Q: What is the target?

A: It is the PTS transporter subunit EIIA from Falsirhodobacter, or possibly one domain of it.

Q: The target's sequence is: MTLSDLIRPEGVMLDVEVADKAALLEMLSDRAAQLWPLDRDKVLAKLIRREKLGSTGVGNGIALPHGPCAGLEAPALLFARLKPPIDFQSVDDRPVDLVLMLLLPKDNPAQHLSVLSMAARVLRQEDVAKALRHCDAEAVPGLIQRGAVAADEELRDGP

The starting design, an 87-residue minibinder, is: RRRRRISVRVEGFRPGDPFIFIIIEDDDDDDVYIFIFDVDDPDRVVVPVRIDEPRTFTLDLGDYRIIVIIREGDDDDLIVIIRVERR

Predicted structure:
Amino acid sequence: MTLSDLIRPEGVMLDVEVADKAALLEMLSDRAAQLWPLDRDKVLAKLIRREKLGSTGVGNGIALPHGPCAGLEAPALLFARLKPPIDFQSVDDRPVDLVLMLLLPKDNPAQHLSVLSMAARVLRQEDVAKALRHCDAEAVPGLIQRGAVAADEELRDGP
Amino acid sequence: RRRRRISVRVEGFRPGDPFIFIIIEDDDDDDVYIFIFDVDDPDRVVVPVRIDEPRTFTLDLGDYRIIVIIREGDDDDLIVIIRVERR
């Protein structure tokens, strides 16, 4: 399965205004419960629990809020572009404007690292992030797909 | 039994540094792992760091040194400091 296959058109939210990290996690949990048969409060609790270990802000204005969720057969992804960016206590202290939430199937824990690392490698590509900051919603899955193909080529081409 | 609280903080990271830190909590036994990745060198994948007891160790990654400090905080909590240094 590819990262772009997991992004539904309904899971793309552009130019969203939220006051802070807590409001973002609430919005993501609300949206997840609309698109998947998930309990909104349980999703929120999982996202909060993960953030308490240390910020999911991976630098360059990018965050990957995530957590394990029961009742999923495949990872559930939501993409959000924030306007304005918000403080996220990221590793580089840059405010976050690109968010990819990942809810991960509890019954497939071996998948968690591979999905998270691919998401991070895709969004940390400067040309991909730049395009995502200026694109229309319809372009988001294709941009993610191009980033994933480029990341896979680097892995295969590394002898 | 009381679940041990773990917190992770990164120091010395500068904009443009190629590292990504992924924190995964194992659902079954509450173990916490930190994976350290270099976006510019996929062959430089770092072996998972298990956060289970106080210790300090160093990862030499080319032009960088990453120092992982695990220390005991209040009430048996663990505090992890990941310090990025340039060689």

Where does it sit?

A: Its strands and loops lie against a largely helical site, including the target's Arg49, Arg50, Leu53 and the stretch from Leu113 to Arg124, plus Val91 and Asp92 in a loop. All structures and outcomes here are computed, and none has been checked by experiment.

Q: How does a candidate with F13L and I23V fare?

A: The modelled interaction gets much weaker, so both are dropped. The binder's loop residue Phe13 rests on the target's Val91 and Asp92, whereas leucine reaches only Val91. In the second strand, Val23 keeps isoleucine's contacts, but neighbouring Ile22 loses the target's Leu113. Either mutation could be responsible.

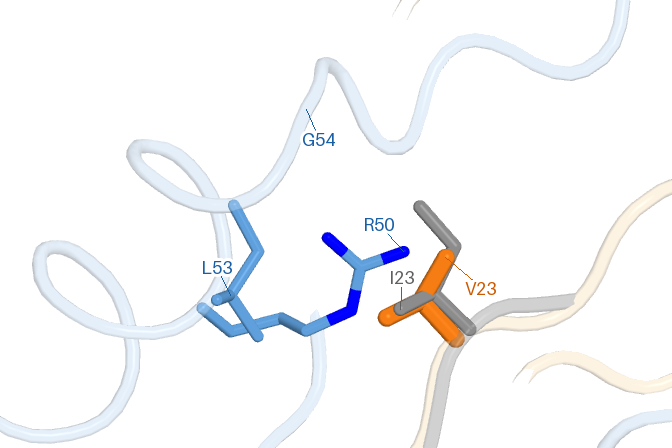
I23V beside the target's Arg50, Leu53 and Gly54, with the old side chain gray, the new one orange and target residues blue. Throughout, dashed lines are the polar contacts of just the one model drawn; a bond that most other predictions lack is treated as absent in the text.

Q: What about S7K and I20L, in the first and second strands?

A: They greatly weaken the modelled interaction and are discarded. Lys7, like serine, only grazes the target, and Leu20 meets the target's Val58 and Ala120 just as isoleucine does. The contacts leave the loss unexplained.

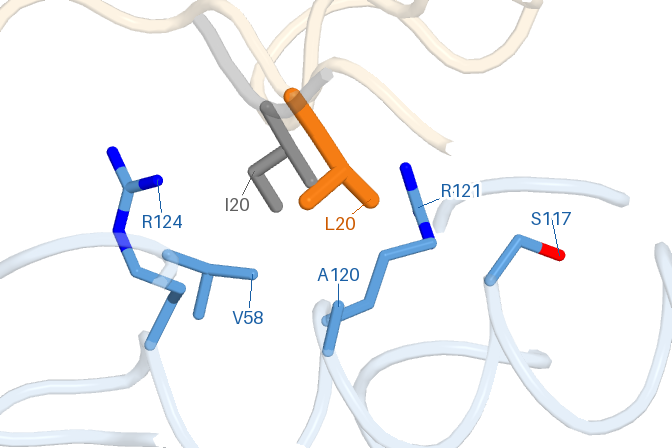
I20L near the target's Val58, Ala120 and Arg124.

Q: And the loop mutations D27E and D40N?

A: The modelled interaction gets stronger, making this the best design so far. The binder's Asp27 pairs only with the target's Lys106. Glutamate adds salt bridges to Lys46 and Arg49 and packs against Pro68, plausibly through its longer reach. Asn40 makes no lasting contact, though its contribution is not tested separately.

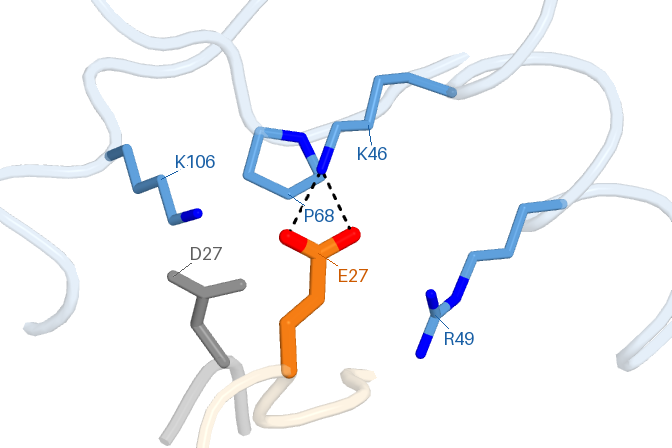
D27E among the target's Lys46, Arg49, Pro68 and Lys106.

Q: What does V39L add to that?

A: It strengthens the modelled interaction and is carried forward. In this binder loop, valine merely brushes the target's Arg121 and Glu154. The longer leucine settles against Arg124, probably using the hydrocarbon part of that side chain.

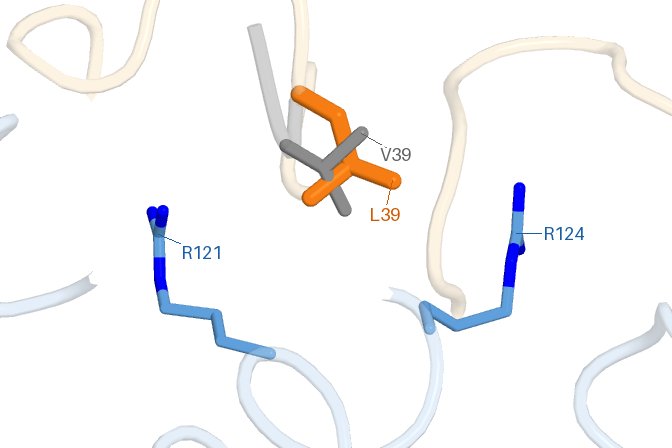
V39L beside the target's Arg121 and Arg124.

Q: How do V8Q and I20V do?

A: The modelled interaction is far weaker, and neither stays. The binder's Val8 makes a backbone-to-backbone hydrogen bond with the target's Leu53, which Gln8 loses. Ile20 now lies against the target's Ala120, Arg121 and Arg124, while the shorter valine meets Val58 and Ala120 but neither arginine.

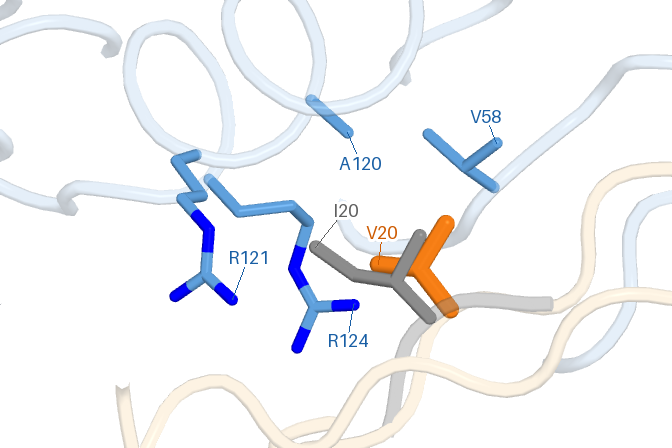
I20V with the target's Val58, Ala120, Arg121 and Arg124.

Q: What happens with I23R and E27D?

A: They are rejected, as the modelled interaction weakens sharply. No reliable placement emerges, so the new contacts are unknown. Arginine would replace an isoleucine packed on the target's Arg50 and Leu53, perhaps bringing like charges together, and aspartate shortens the acid that reaches Lys46.

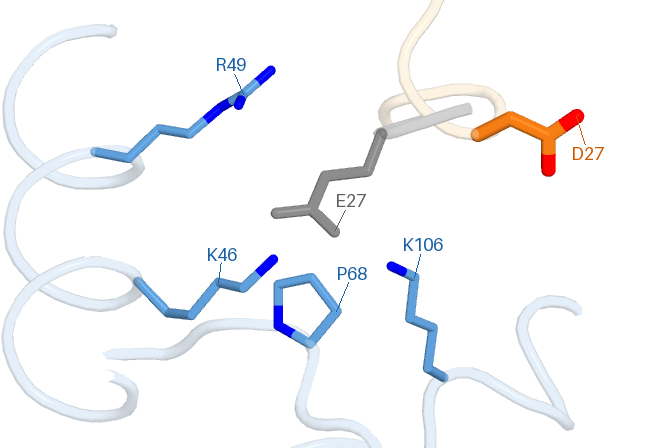
E27D laid onto the earlier design's pose, near the target's Lys46, Arg49 and Lys106.

Q: Suppose the strands take S7W, V10L and E25L?

A: The modelled interaction gets much weaker, and all are dropped. The binder's position is again uncertain. Leucine cannot form Glu25's salt bridge with the target's Arg49, but extra bulk at binder position 7, by the target's Leu53, or position 10, on Val91, could also matter.

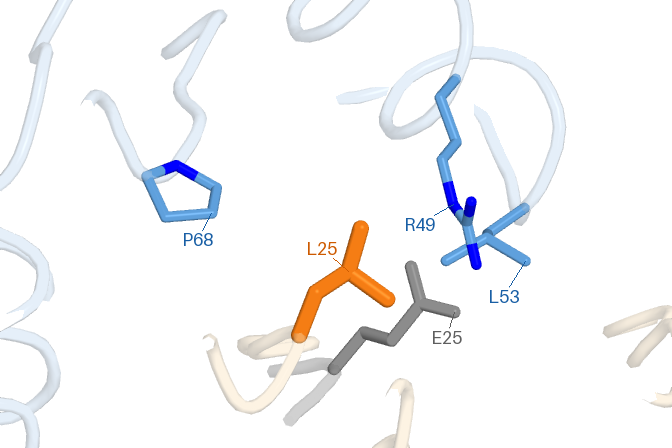
E25L near the target's Arg49, Leu53 and Pro68.

Q: What of I24Q and D43N?

A: The modelled interaction stays about the same, so the pair is not adopted. The binder's Ile24 packs on the target's Leu113, which glutamine only skims. Loop residue Asn43 turns aspartate's faint contact with the target's Leu155 into packing and a backbone hydrogen bond.

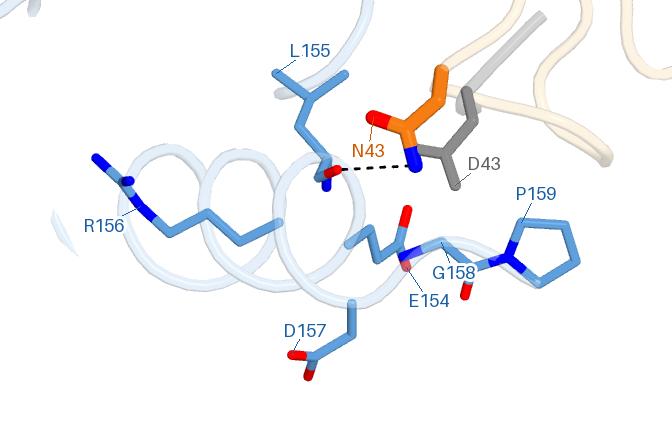
D43N beside the target's Glu154, Leu155 and Pro159.

Q: And I24Q with I6L and F21I?

A: This candidate is discarded for a far weaker modelled interaction. Gln24 shifts to the target's Leu116, Leu6 gains packing on Leu53, and Ile21 loses phenylalanine's slight touch on Val91. The binder's Ile20 and Ile23 also lose packing on the target's Arg124 and Arg50, respectively. Since I24Q was tolerated earlier, the other two strand mutations are likelier causes.

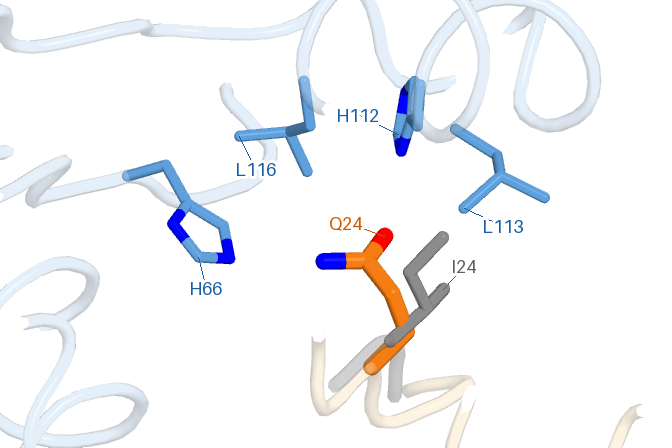
I24Q among the target's His112, Leu113 and Leu116.

Q: What does D43N do alone?

A: It leaves the modelled interaction essentially unchanged and is set aside. Asparagine again hydrogen-bonds to the backbone of the target's Leu155, so an added bond need not bring a gain.

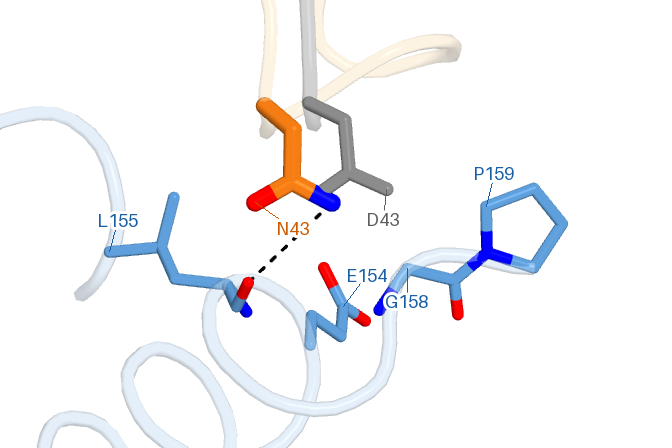
D43N near the target's Leu155, Gly158 and Pro159.

Q: And I24M?

A: The modelled interaction holds level, and isoleucine stays. Methionine spreads beyond the target's Leu113 to His112 and Leu116 without benefit, suggesting a fairly tolerant strand position.

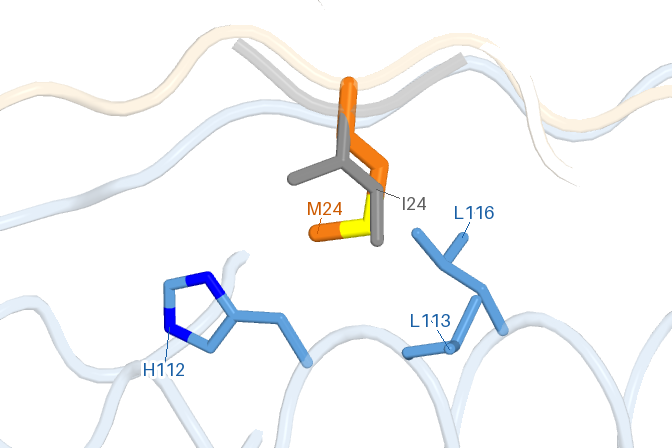
I24M against the target's His112, Leu113 and Leu116.

Q: How about F13V, I23L and E27D?

A: The modelled interaction gets weaker, so none is kept. Val13 still meets the target's Val91 and Asp92, but Leu23 lacks isoleucine's backbone hydrogen bond to Arg50, and Asp27 loses the salt bridges to Lys46 and Lys106. Both losses may count.

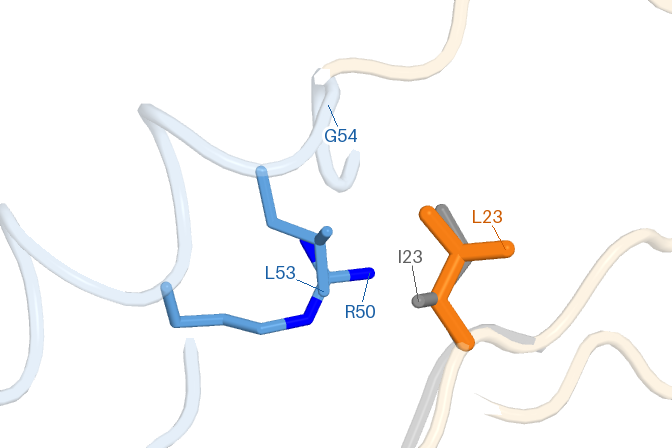
I23L beside the target's Arg50, Leu53 and Gly54.

Q: What follows from F13D?

A: A much weaker modelled interaction, and the mutation is rejected. The binder has no dependable placement. Aspartate removes the ring covering the target's Val91 and would put a negative charge beside Asp92, a likely mismatch.

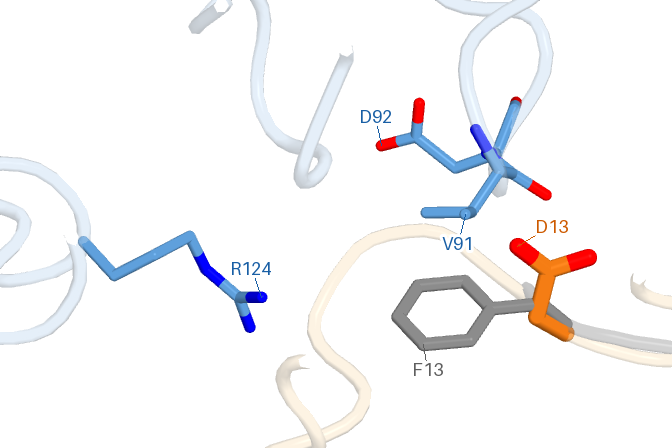
F13D laid onto the earlier design's pose, near the target's Val91, Asp92 and Arg124.

Q: What about P15R, I22Y and D28F?

A: Together they weaken the modelled interaction greatly and are dropped. Arg15 trades proline's contact with the target's Asp92 for Arg94, and Phe28 stays clear of the target. Tyr22 keeps isoleucine's packing on the target's Leu113, Leu116 and Ser117, adding a hydrogen bond to Ser117's backbone. However, the binder's Phe19 loses its backbone hydrogen bond to the target's Arg124, perhaps because the bulkier tyrosine shifts their strand.

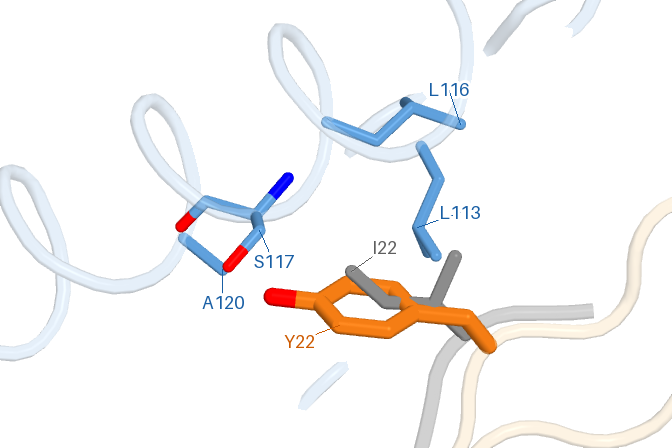
I22Y against the target's Leu113, Leu116 and Ser117.

Q: And S7T, D43N and V45P?

A: The modelled interaction gets stronger, and this becomes the best design so far. Asn43 now hydrogen-bonds to the backbone of the target's Glu154 and packs on Leu155. Thr7 only brushes the target, and Pro45 makes no lasting contact. Since D43N alone is neutral, the gain seems to need a partner mutation, possibly proline stiffening the loop.

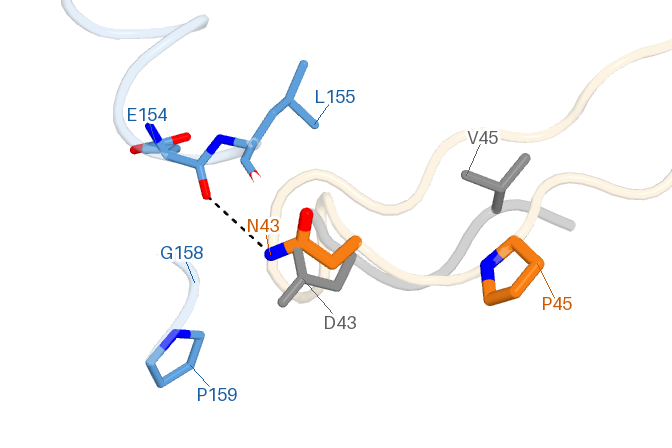
D43N and V45P near the target's Glu154, Leu155 and Pro159.

Q: How do R3L, I23Y and F35M fare?

A: The modelled interaction becomes far weaker, so they are discarded. Leu3 removes a like charge near the target's Arg49, and Met35 keeps phenylalanine's contact with Leu113. Tyr23, though, exchanges packing on the target's Leu53 for Gly54, and the binder's Asp17 and Phe19 lose their backbone hydrogen bonds to the target's Arg124. No single mutation can be blamed.

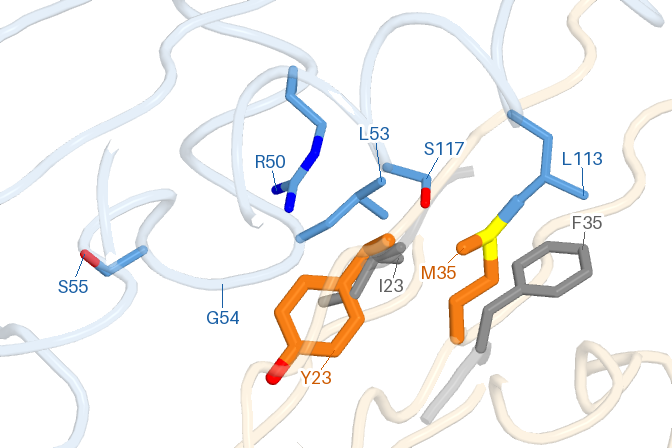
I23Y and F35M with the target's Arg50, Leu53, Gly54 and Leu113.

Q: What happens with I20Q and F35V?

A: Neither is kept, because the modelled interaction weakens greatly. The binder cannot be placed with confidence. Glutamine brings a polar group where isoleucine packs on the target's Ala120, and valine may be too short to replace the third strand's phenylalanine on Leu113.

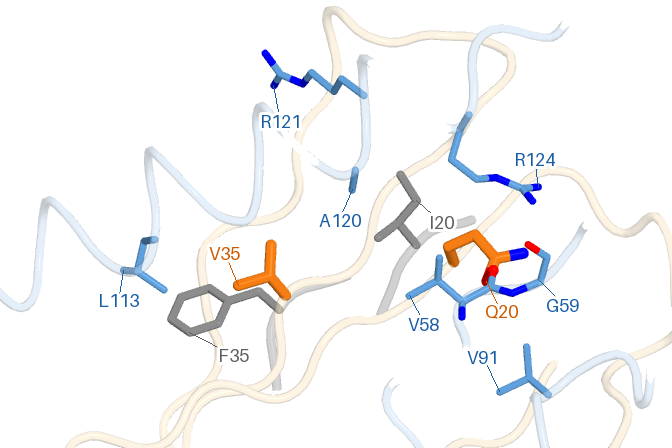
I20Q and F35V near the target's Leu113, Ala120 and Arg124.

Q: And D76G?

A: The modelled interaction hardly changes, and aspartate stays. Neither residue at this binder loop position holds a contact with the target.

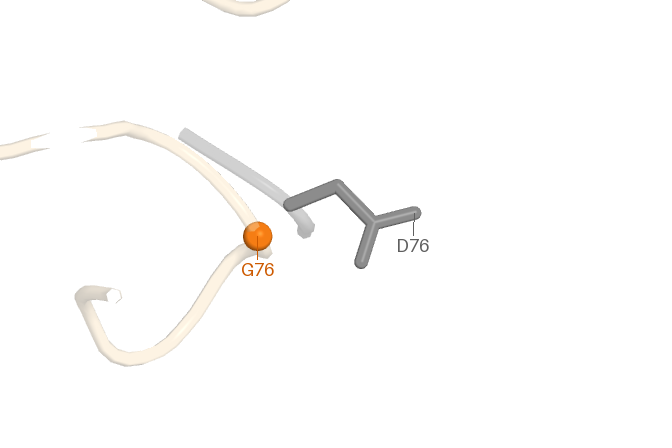
D76G, with no target residue close enough to draw.

Q: Which design is best overall?

A: The one carrying S7T, D27E, V39L, D40N, D43N and V45P. Its modelled interaction is much stronger than the starting design's, and its interface is predicted with confidence.

Its sequence is: RRRRRITVRVEGFRPGDPFIFIIIEDEDDDDVYIFIFDLNDPNRPVVPVRIDEPRTFTLDLGDYRIIVIIREGDDDDLIVIIRVERR

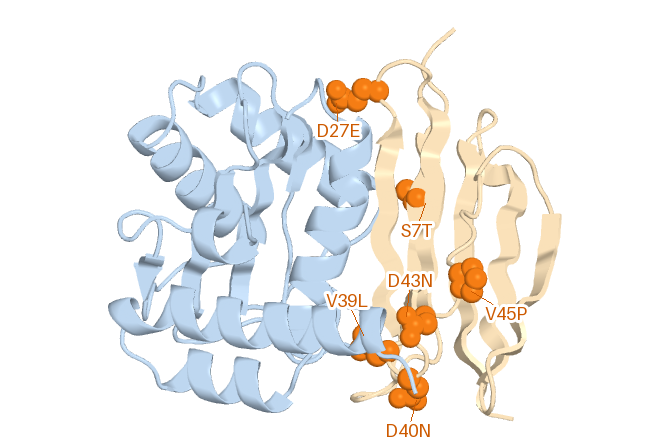
The final complex, with the target pale blue, the binder pale orange and side chains that differ from the start as orange spheres.

Q: What does this target want from a binder?

A: The predictions favor a hydrophobic sheet bordered by acids. The binder's Ile20, Ile22, Phe35 and Phe37 cover the target's helix from Leu113 to Arg124, with Leu39 preferred to valine against Arg124. The binder's Ile23 sits on the target's Arg50 and Leu53, Val8 bonds backbone to backbone with Leu53, and Val10 and Phe13 cover Val91. Binder residues Glu25, Glu27 and Asp30 meet the target's basic patch of Lys46, Arg49 and Lys106, where glutamate's length at 27 appears useful.

Binder positions 24 and 76 look tolerant, and Asn43 appears in an improved candidate only alongside Thr7 and Pro45. The predictions argue most directly against aspartate at 13. They also discourage replacing the isoleucines at 20, 22 and 23, or shortening Glu27, although those changes always come with other mutations.